# Side-chain variation at an antibody interface with an endospore appendage protein

The surface covered by the binder consists of β-strands bearing aliphatic and polar side chains, together with adjoining loops that present alanines, threonines and aspartates. It belongs to an endospore appendages core domain-containing protein from Bacillaceae, and the binder is an antibody Fv. All structures here are models, and all effects on binding are computed estimates that no experiment has tested.

Target sequence: MSSCNCSTTTLSCCPEKIFVQDQVCTPWQAVGDATAVTIPLFQNNINQNIIGTGFVKYEVGSATLPIQIVFLNSAGGTINTETVTLGSSLAFTIRRFDVIQAIIPIGADILFQGEFCITTRYSV

Starting design: VH: QVQLVQSGAEVKKPGASVKVSCKASGYIFNVFSMHWVRQAPGQGLEWMGWIQPLTGETNYAQKVQGRVTMTADTSTSTAYMDLRSLRSDDTAVYYCARQNYEGGMDVWGQGTTVTVSS VL: DIVMTQTPLSLSVTPGQPASISCKSSQSLLTLNGKTKLYWYLQKPGQPPQLLIYEASNRDSGVPDRFSGSGSGTDFTLKISRVEAEDVGIYYCMQKLQAPFTFGQGTKVEIK

Backbone model:
Amino acid sequence: MSSCNCSTTTLSCCPEKIFVQDQVCTPWQAVGDATAVTIPLFQNNINQNIIGTGFVKYEVGSATLPIQIVFLNSAGGTINTETVTLGSSLAFTIRRFDVIQAIIPIGADILFQGEFCITTRYSV
Amino acid sequence: QVQLVQSGAEVKKPGASVKVSCKASGYIFNVFSMHWVRQAPGQGLEWMGWIQPLTGETNYAQKVQGRVTMTADTSTSTAYMDLRSLRSDDTAVYYCARQNYEGGMDVWGQGTTVTVSS
Amino acid sequence: DIVMTQTPLSLSVTPGQPASISCKSSQSLLTLNGKTKLYWYLQKPGQPPQLLIYEASNRDSGVPDRFSGSGSGTDFTLKISRVEAEDVGIYYCMQKLQAPFTFGQGTKVEIK
């Protein structure tokens, strides 16, 4: 018995993959205090694996107080951690993640601000 | 459910050390700071310090500075508080408490009684 | 260190009546961004503390609306509009402006 032949006069023997793509951009802000502060940036609420491309900007804060960007799965396993300094940004492409958060270091009364954008992609 | 489950009661002699564990479940352990608070018998609450489990950043109350070490094992979602050179006034119930997004300690362990007696 | 002073230290209340607890800090708890680092906890008999109020006036999730916090700067108040039997325990205010974080002495609330 012959196999599916995608080289014939049609392409109908190979199903097409359908992707959904969504973009979210939002400011983030925190006032530092006498503890490390956790800021939620992104939560995957779709029960599917996603690919995310985006950036985190750190625009207001302290030159001596970098922030940490943490990429996590839903079980709390760390996929990646990146450091961002004041005036800089992190651009990323990452897959198979569920959570992106920022950790703000000790810095009482210091205002921390920036921007977070992500474009997510997943197939249906 | 979010839970913090602490190790069992300890009886120690002066000069010894104690290590209390706090195992977390039901939330993402490594991105939330963990506080340690103690309560001597019949007394109020006394903050001892905090740790950020992912970064390892710590801050200790001056009263226990130099005698306490707080650590975290992100692979087991377990925080530890090691108190050395124990004295009779270290007799207390020791609590772990996680800090939430709003900065409050919204989930507490059941407490670990540490008794220091000769 | 920031000293937190609670009054009264003990309070006996008839069920269904209001209760009010005062907390004073030795310095302002207000941050640059207008947030007040004042927290209220309840420790029921035989239990660990539980969070009631964060940042002076906000109820934690699941806290009944009979609890309300108010105040700013150095003077803070926790009010219970109608005390119920389940509200018995020791109430603590706490500052989280600067380490070491400090609690008030506690206010024991009892039903008479």
């Amino acid at each position: 018995m012959s196999s599916c032949n995608c080289s014939t006069t049609t392409l109908s023997c190979c199903p097409e993959k359908i992707f959904v793509q969504d973009q979210v951009c939002t400011p983030w802000q925190a006032v530092g205090d006498a503890t490390a502060v956790t800021i939620p940036l992104f939560q995957n609420n779709i029960n599917q694996n996603i690919i995310g491309t985006g950036f985190v900007k750190y625009e207001v804060g302290s030159a001596t107080l970098p922030i940490q960007i943490v990429f996590l799965n839903s079980a709390g396993g760390t996929i990646n951690t990146e450091t961002v300094t004041l005036g800089s940004s992190l651009a990323f492409t990452i897959r198979r993640f569920d959570v992106i958060q920022a950790i703000i270091p000790i810095g009482a009364d210091i205002l921390f601000q920036g921007e977070f954008c992500i474009t997510t992609r997943y197939s249906v | 459910q979010v839970q913090l489950v602490q190790s069992g009661a300890e009886v120690k002699k002066p000069g010894a050390s104690v290590k209390v564990s706090c195992k977390a479940s039901g939330y993402i352990f490594n991105v939330f700071s963990m506080h340690w608070v103690r309560q001597a018998p019949g007394q109020g609450l006394e903050w001892m310090g905090w740790i950020q489990p992912l970064t390892g950043e710590t801050n200790y109350a001056q009263k226990v500075q130099g005698r306490v070490t707080m650590t975290a094992d992100t692979s087991t979602s377990t925080a530890y508080m090691d108190l050395r050179s124990l004295r009779s006034d270290d007799t207390a119930v020791y609590y772990c408490a996680r800090q939430n997004y709003e900065g409050g300690m919204d989930v507490w362990g059941q407490g670990t009684t540490v008794t220091v007696s000769s | 260190d920031i000293v937190m002073t609670q009054t009264p230290l003990s309070l006996s209340v008839t069920p269904g009546q209001p209760a009010s607890i005062s907390c004073k800090s030795s310095q302002s708890l207000l941050t640059l961004n207008g947030k007040t680092k004042l927290y209220w906890y309840l420790q029921k008999p035989g239990q660990p503390p539980q969070l009631l109020i964060y940042e002076a006036s906000n109820r934690d999730s699941g806290v009944p609306d009979r609890f309300s916090g108010s105040g700013s700067g150095t003077d803070f108040t926790l009010k219970i509009s109608r005390v119920e039997a389940e509200d018995v325990g020791i109430y603590y205010c706490m500052q989280k402006l600067q380490a070491p974080f400090t609690f008030g002495q506690g206010t024991k609330v009892e039903i008479k």

Binder residues are marked heavy or light and numbered sequentially along each chain; residues without a chain name belong to the target. Each trial introduces a mutation into the reference, the best design up to that point, and is judged against it.

## 1. Heavy Q52I

Heavy Q52I, in CDR-H2, underperforms the starting design by a wide margin in silico. The glutamine rests against target A36 and I103, whereas the isoleucine variant cannot be placed reliably on the target. Although these neighbors are nonpolar, the site may need the flexible, unbranched stem of glutamine. The starting design remains the reference.

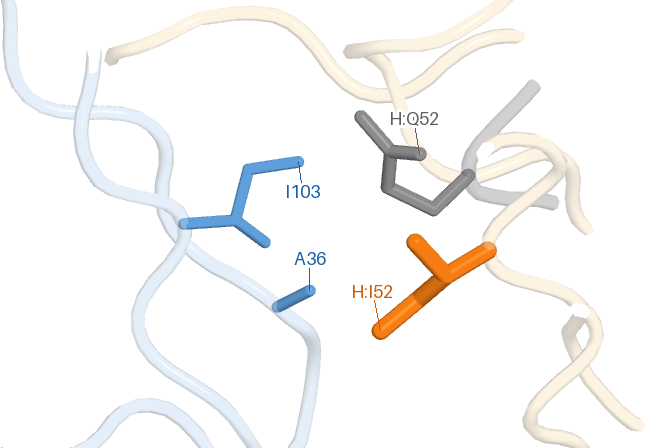
Heavy Q52I beside target A36 and I103, with the old side chain in gray, the new one in orange and target residues in blue. In every panel, a dashed line is a polar contact in that particular model; the text goes by what most predictions agree on, which may be fewer bonds.

## 2. Light N33Y

Light N33Y, in CDR-L1, outperforms the reference in silico. Asparagine touches only target V31, while tyrosine also reaches D109 and L111. The ring probably covers this partly hydrophobic patch more fully than a short amide can. Elsewhere, heavy S33 gains a hydrogen bond to the backbone of target A36. The mutation is carried forward.

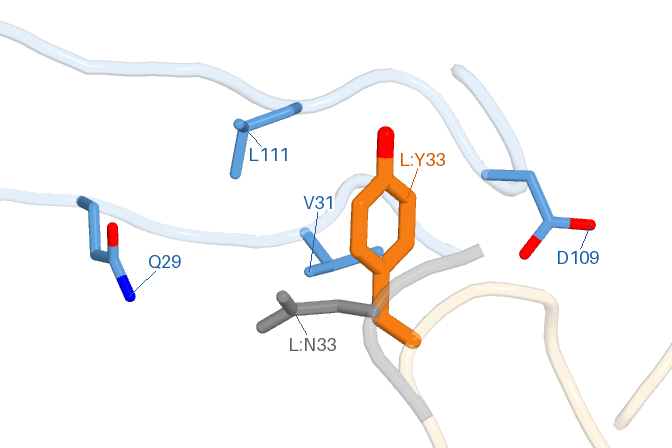
Light N33Y with target Q29, V31, D109 and L111.

## 3. Light Y33V

With light Y33V, the design underperforms in silico. Valine preserves the contact with target V31 but gives up D109 and L111, which suggests that hydrophobic character is insufficient without reach. The reference keeps its tyrosine.

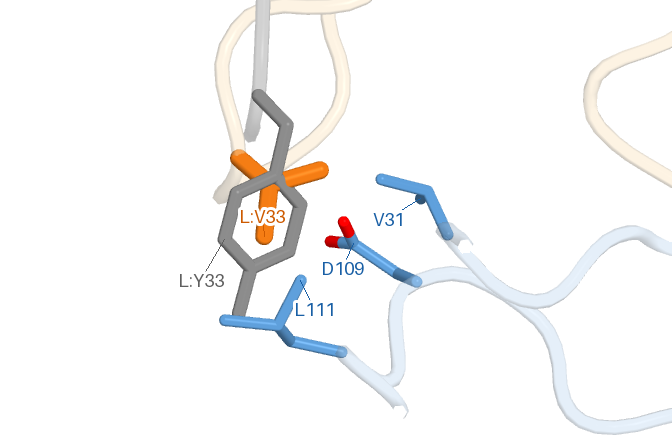
Light Y33V with target V31, D109 and L111.

## 4. Heavy S33N

The CDR-H1 mutation heavy S33N outperforms the reference in silico and is retained. Like serine, asparagine forms a hydrogen bond to the backbone of target A36, but it also packs against that residue. A slightly larger polar group thus seems to fill the space better.

The surroundings adjust as well. Heavy E57 comes into contact with target P105, while heavy F32 leaves T38 and heavy Q99 loses its own bond to the A36 backbone.

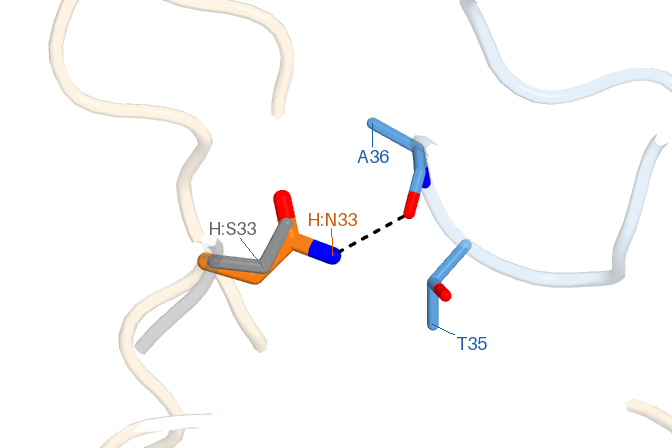
Heavy S33N next to target T35 and A36.

## 5. Heavy Y101W

In CDR-H3, heavy Y101W underperforms in silico and is set aside. Tyrosine lies against target T38 and P40 and forms a hydrogen bond with Q101; tryptophan keeps only P40. Light L32 also loses its backbone bond to target D109. A new bond from heavy W50 to the target A34 backbone and new packing of heavy Q99 on T35 apparently do not compensate. The site seems to favor the particular shape and hydroxyl of tyrosine over a larger ring system.

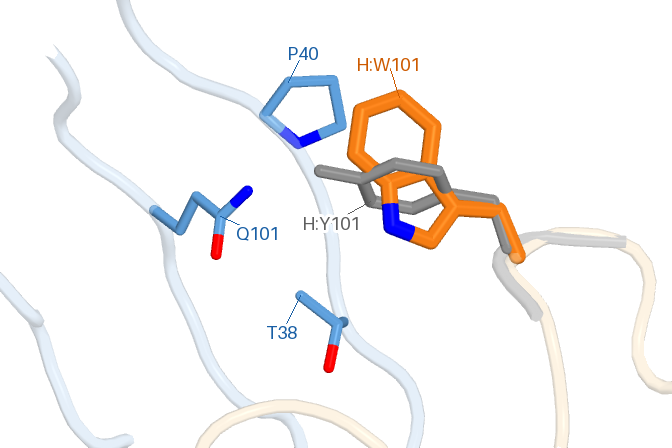
Heavy Y101W with target T38, P40 and Q101.

## 6. Heavy N33Y

Heavy N33Y greatly underperforms in silico, so asparagine stays. The reference both packs against target A36 and bonds to its backbone, but the variant has no dependable binding geometry. Crowding is a plausible cause: a space that accepts the small step from serine to asparagine may have no room for a ring.

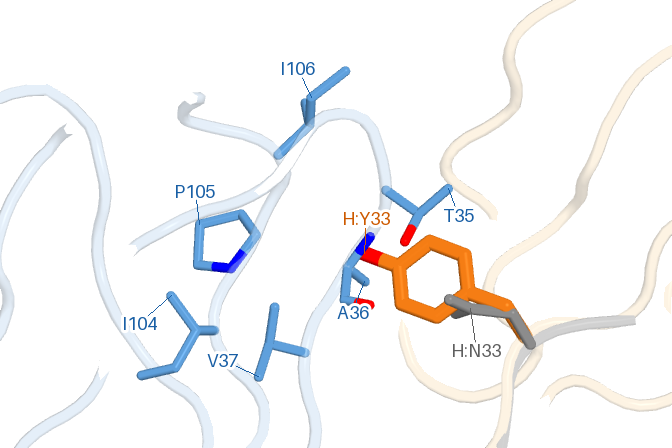
Heavy N33Y, overlaid on the reference pose, near target T35, A36, V37, I104, P105 and I106.

## 7. Heavy Y101V

The heavy Y101V variant falls far below the reference in silico. Valine makes no persistent contact with the target, forfeiting the packing on T38 and P40 and the hydrogen bond to Q101. It is probably too short to span the distance from CDR-H3 to these strand residues.

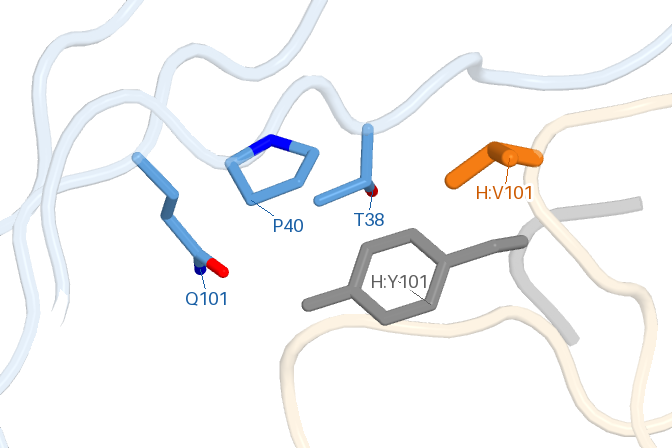
Heavy Y101V with target T38, P40 and Q101.

## 8. Light Y33V

Light Y33V, now made in a reference that carries heavy N33, again underperforms in silico. As before, valine meets target V31 but not D109 or L111. The preference for the larger side chain therefore holds with either serine or asparagine at heavy position 33.

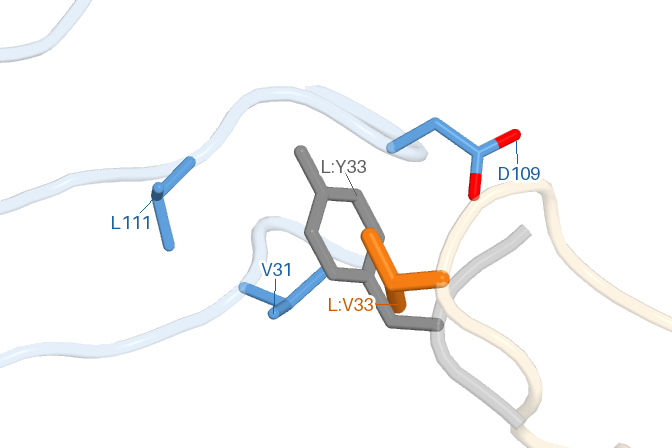
Light Y33V beside target V31, D109 and L111.

## 9. Heavy Y101T

Heavy Y101T underperforms severely in silico. No trustworthy model of the complex emerges to compare with the tyrosine contacts at target T38, P40 and Q101. Threonine has a hydroxyl but is about as short as valine, so a hydroxyl is likely useful here only when held far enough from the backbone. Heavy Y101 is kept.

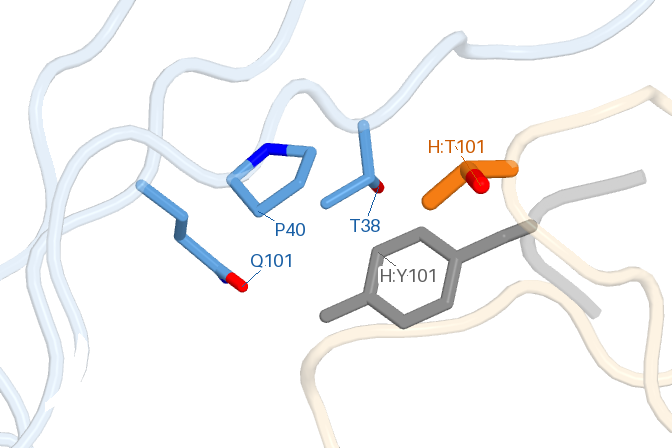
Heavy Y101T with target T38, P40 and Q101.

## 10. Light Y33F

Light Y33F performs about as well as the reference in silico. Phenylalanine reproduces the packing on target V31, D109 and L111, which implies that the ring supplies most of the benefit and the hydroxyl little. With no clear gain, the reference retains tyrosine.

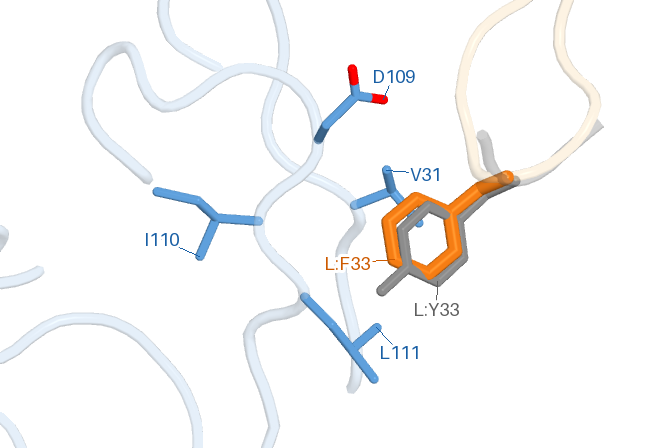
Light Y33F with target V31, D109, I110 and L111.

## 11. Heavy W50E

Introducing heavy W50E into CDR-H2 gives a design that underperforms in silico. Tryptophan covers target T35, A36 and I106. Glutamate still touches T35 and I106 and adds a hydrogen bond to T35, but it loses A36.

The effects spread: heavy N33 loses its bond to the target A36 backbone, heavy Q52 its packing on A36, and light K96 its salt bridge with D33. Meanwhile, heavy F32 returns to target T38, and heavy Q99 packs against T35 and bonds to the A36 backbone. The broad indole may support neighboring contacts in a way that a smaller, charged group cannot, and it stays in the reference.

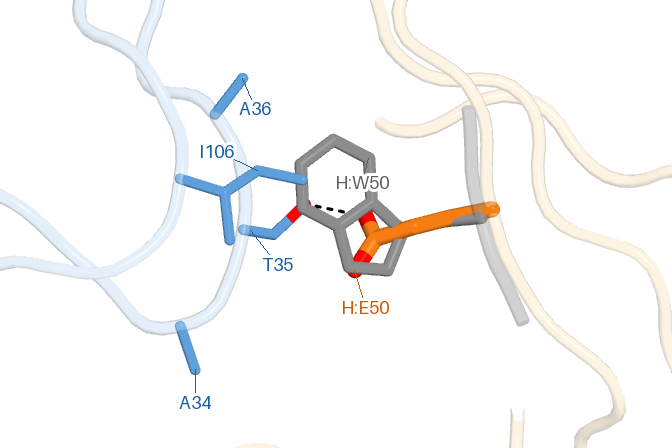
Heavy W50E with target A34, T35, A36 and I106.

## 12. Light F101H

Light F101H, in CDR-L3, underperforms by a large margin in silico. Phenylalanine sits against the target loop at A34 and T35, whereas the placement of the histidine variant is uncertain. A smaller, more polar ring may be a poor partner for the methyl groups of these residues. The mutation is dropped.

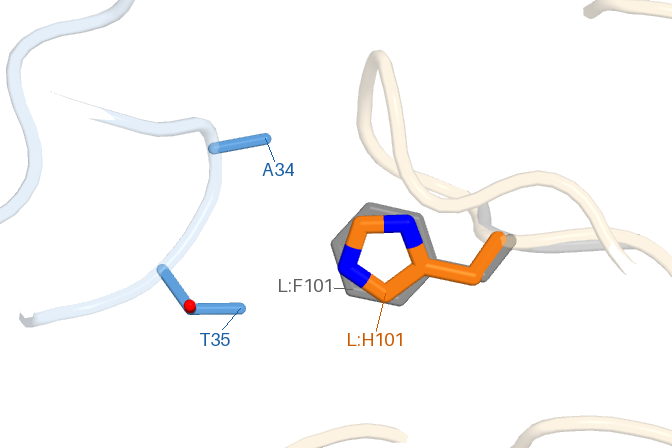
Light F101H, overlaid on the reference pose, beside target A34 and T35.

## 13. Light T31N

The CDR-L1 mutation light T31N strongly underperforms in silico and is not kept. Threonine only grazes target D109, yet the asparagine variant yields no reliable complex. So slight a contact does not explain so large an effect.

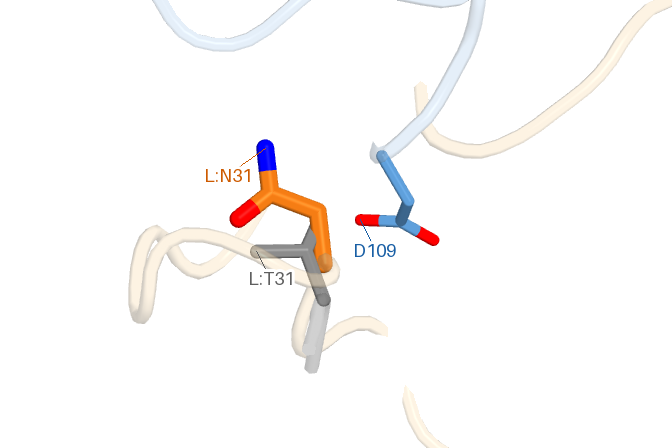
Light T31N, overlaid on the reference pose, near target D109.

## 14. Heavy Q52Y

With heavy Q52Y, the design ranks far beneath the reference in silico. Tyrosine contacts target A36 and I103 just as glutamine does, but its CDR-H2 neighbors disengage: heavy W50 from A36, heavy L54 from I103 and heavy E57 from P105. Taken with the isoleucine result, this suggests a confined site that tolerates neither a ring nor branching near the backbone. Glutamine remains.

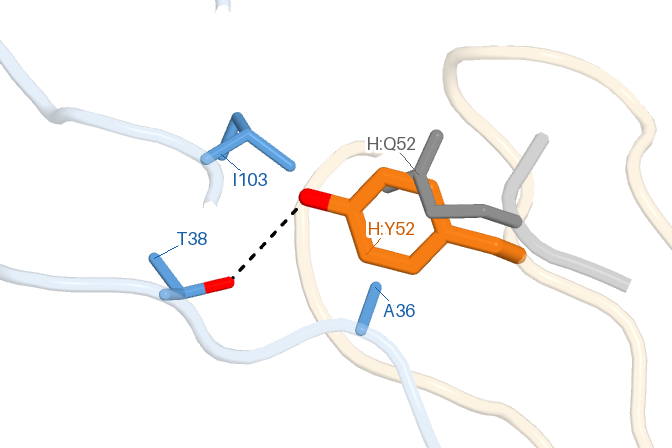
Heavy Q52Y with target A36, T38 and I103.

## 15. Heavy I28Y

Heavy I28Y, in CDR-H1, outperforms in silico, and the variant becomes the reference. Tyrosine keeps the contacts of isoleucine with target L72 and G76, extends to V99 and forms a hydrogen bond with D98. Nearby, heavy V31 gains packing on target L72 and heavy F32 regains T38. A ring with a polar tip appears well matched to a hydrophobic patch bordered by an aspartate, although this trial does not separate the two contributions.

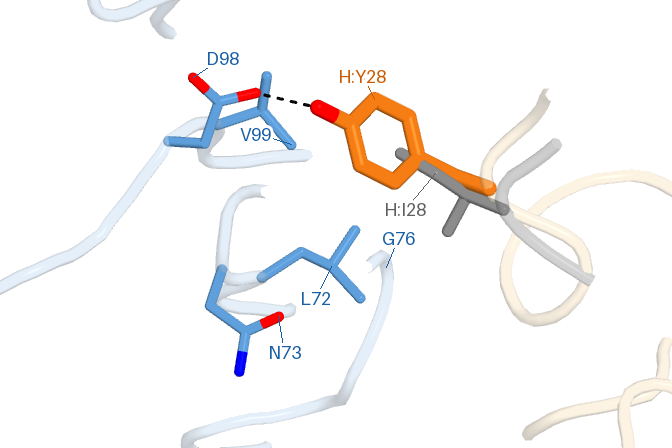
Heavy I28Y with target L72, N73, G76, D98 and V99.

## 16. Heavy T55W

In CDR-H2, heavy T55W underperforms the reference in silico. Threonine makes only marginal contact with target Q68 and I103, and tryptophan packs against both. However, heavy Q52 loses target A36, heavy L54 loses I103 and heavy E57 loses P105. The added bulk seems to make its contacts at the expense of the rest of the loop, and threonine is retained.

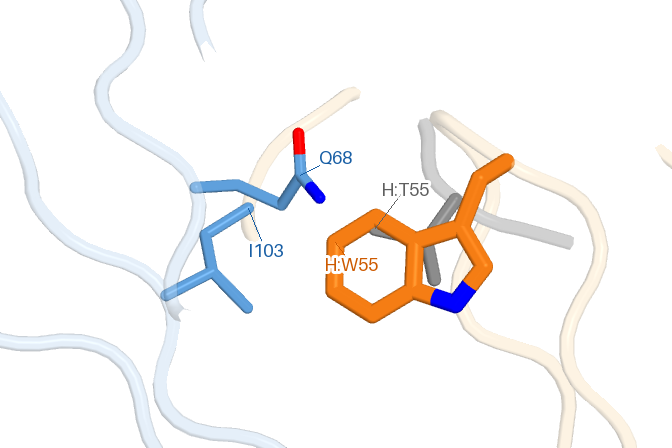
Heavy T55W with target Q68 and I103.

## The resulting design and the preferences of the target

The best design of the series combines light N33Y, heavy S33N and heavy I28Y. It far outperforms the starting design in silico, and its interface is predicted with confidence.

Final design: VH: QVQLVQSGAEVKKPGASVKVSCKASGYYFNVFNMHWVRQAPGQGLEWMGWIQPLTGETNYAQKVQGRVTMTADTSTSTAYMDLRSLRSDDTAVYYCARQNYEGGMDVWGQGTTVTVSS VL: DIVMTQTPLSLSVTPGQPASISCKSSQSLLTLYGKTKLYWYLQKPGQPPQLLIYEASNRDSGVPDRFSGSGSGTDFTLKISRVEAEDVGIYYCMQKLQAPFTFGQGTKVEIK

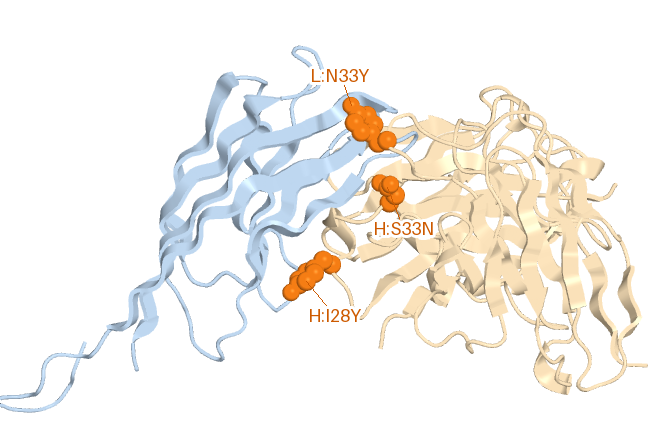
The whole final complex, with the target in pale blue, the binder in pale orange and the side chains introduced by light N33Y, heavy S33N and heavy I28Y as orange spheres.

The predictions favor aromatic side chains where aliphatic patches on the target lie beside an aspartate. Tyrosine at heavy position 28 covers L72 and V99 while bonding to D98, and either tyrosine or phenylalanine at light position 33 spans V31, D109 and L111. Heavy position 101 is more selective: of the residues tried, only tyrosine is modeled as combining packing on T38 and P40 with a bond to Q101.

Around the target loop from D33 to A36, the predictions favor a close fit, with asparagine at heavy 33, tryptophan at heavy 50, glutamine at heavy 52 and phenylalanine at light 101. Threonine is preferred to asparagine at light 31, for reasons that remain unclear. The modeled interface also includes salt bridges from light K37 and light K96 to target D33, and hydrogen bonds from heavy N30 to T78 and heavy Q99 to T35, though no trial varies these residues.

The models disfavor replacing the contacting aromatics with shorter or more polar residues, placing isoleucine at heavy 52, and adding large rings at heavy 33, 52 or 55. Extra bulk is expected to help where it reaches more of the target while leaving the packing of CDR-H2 intact.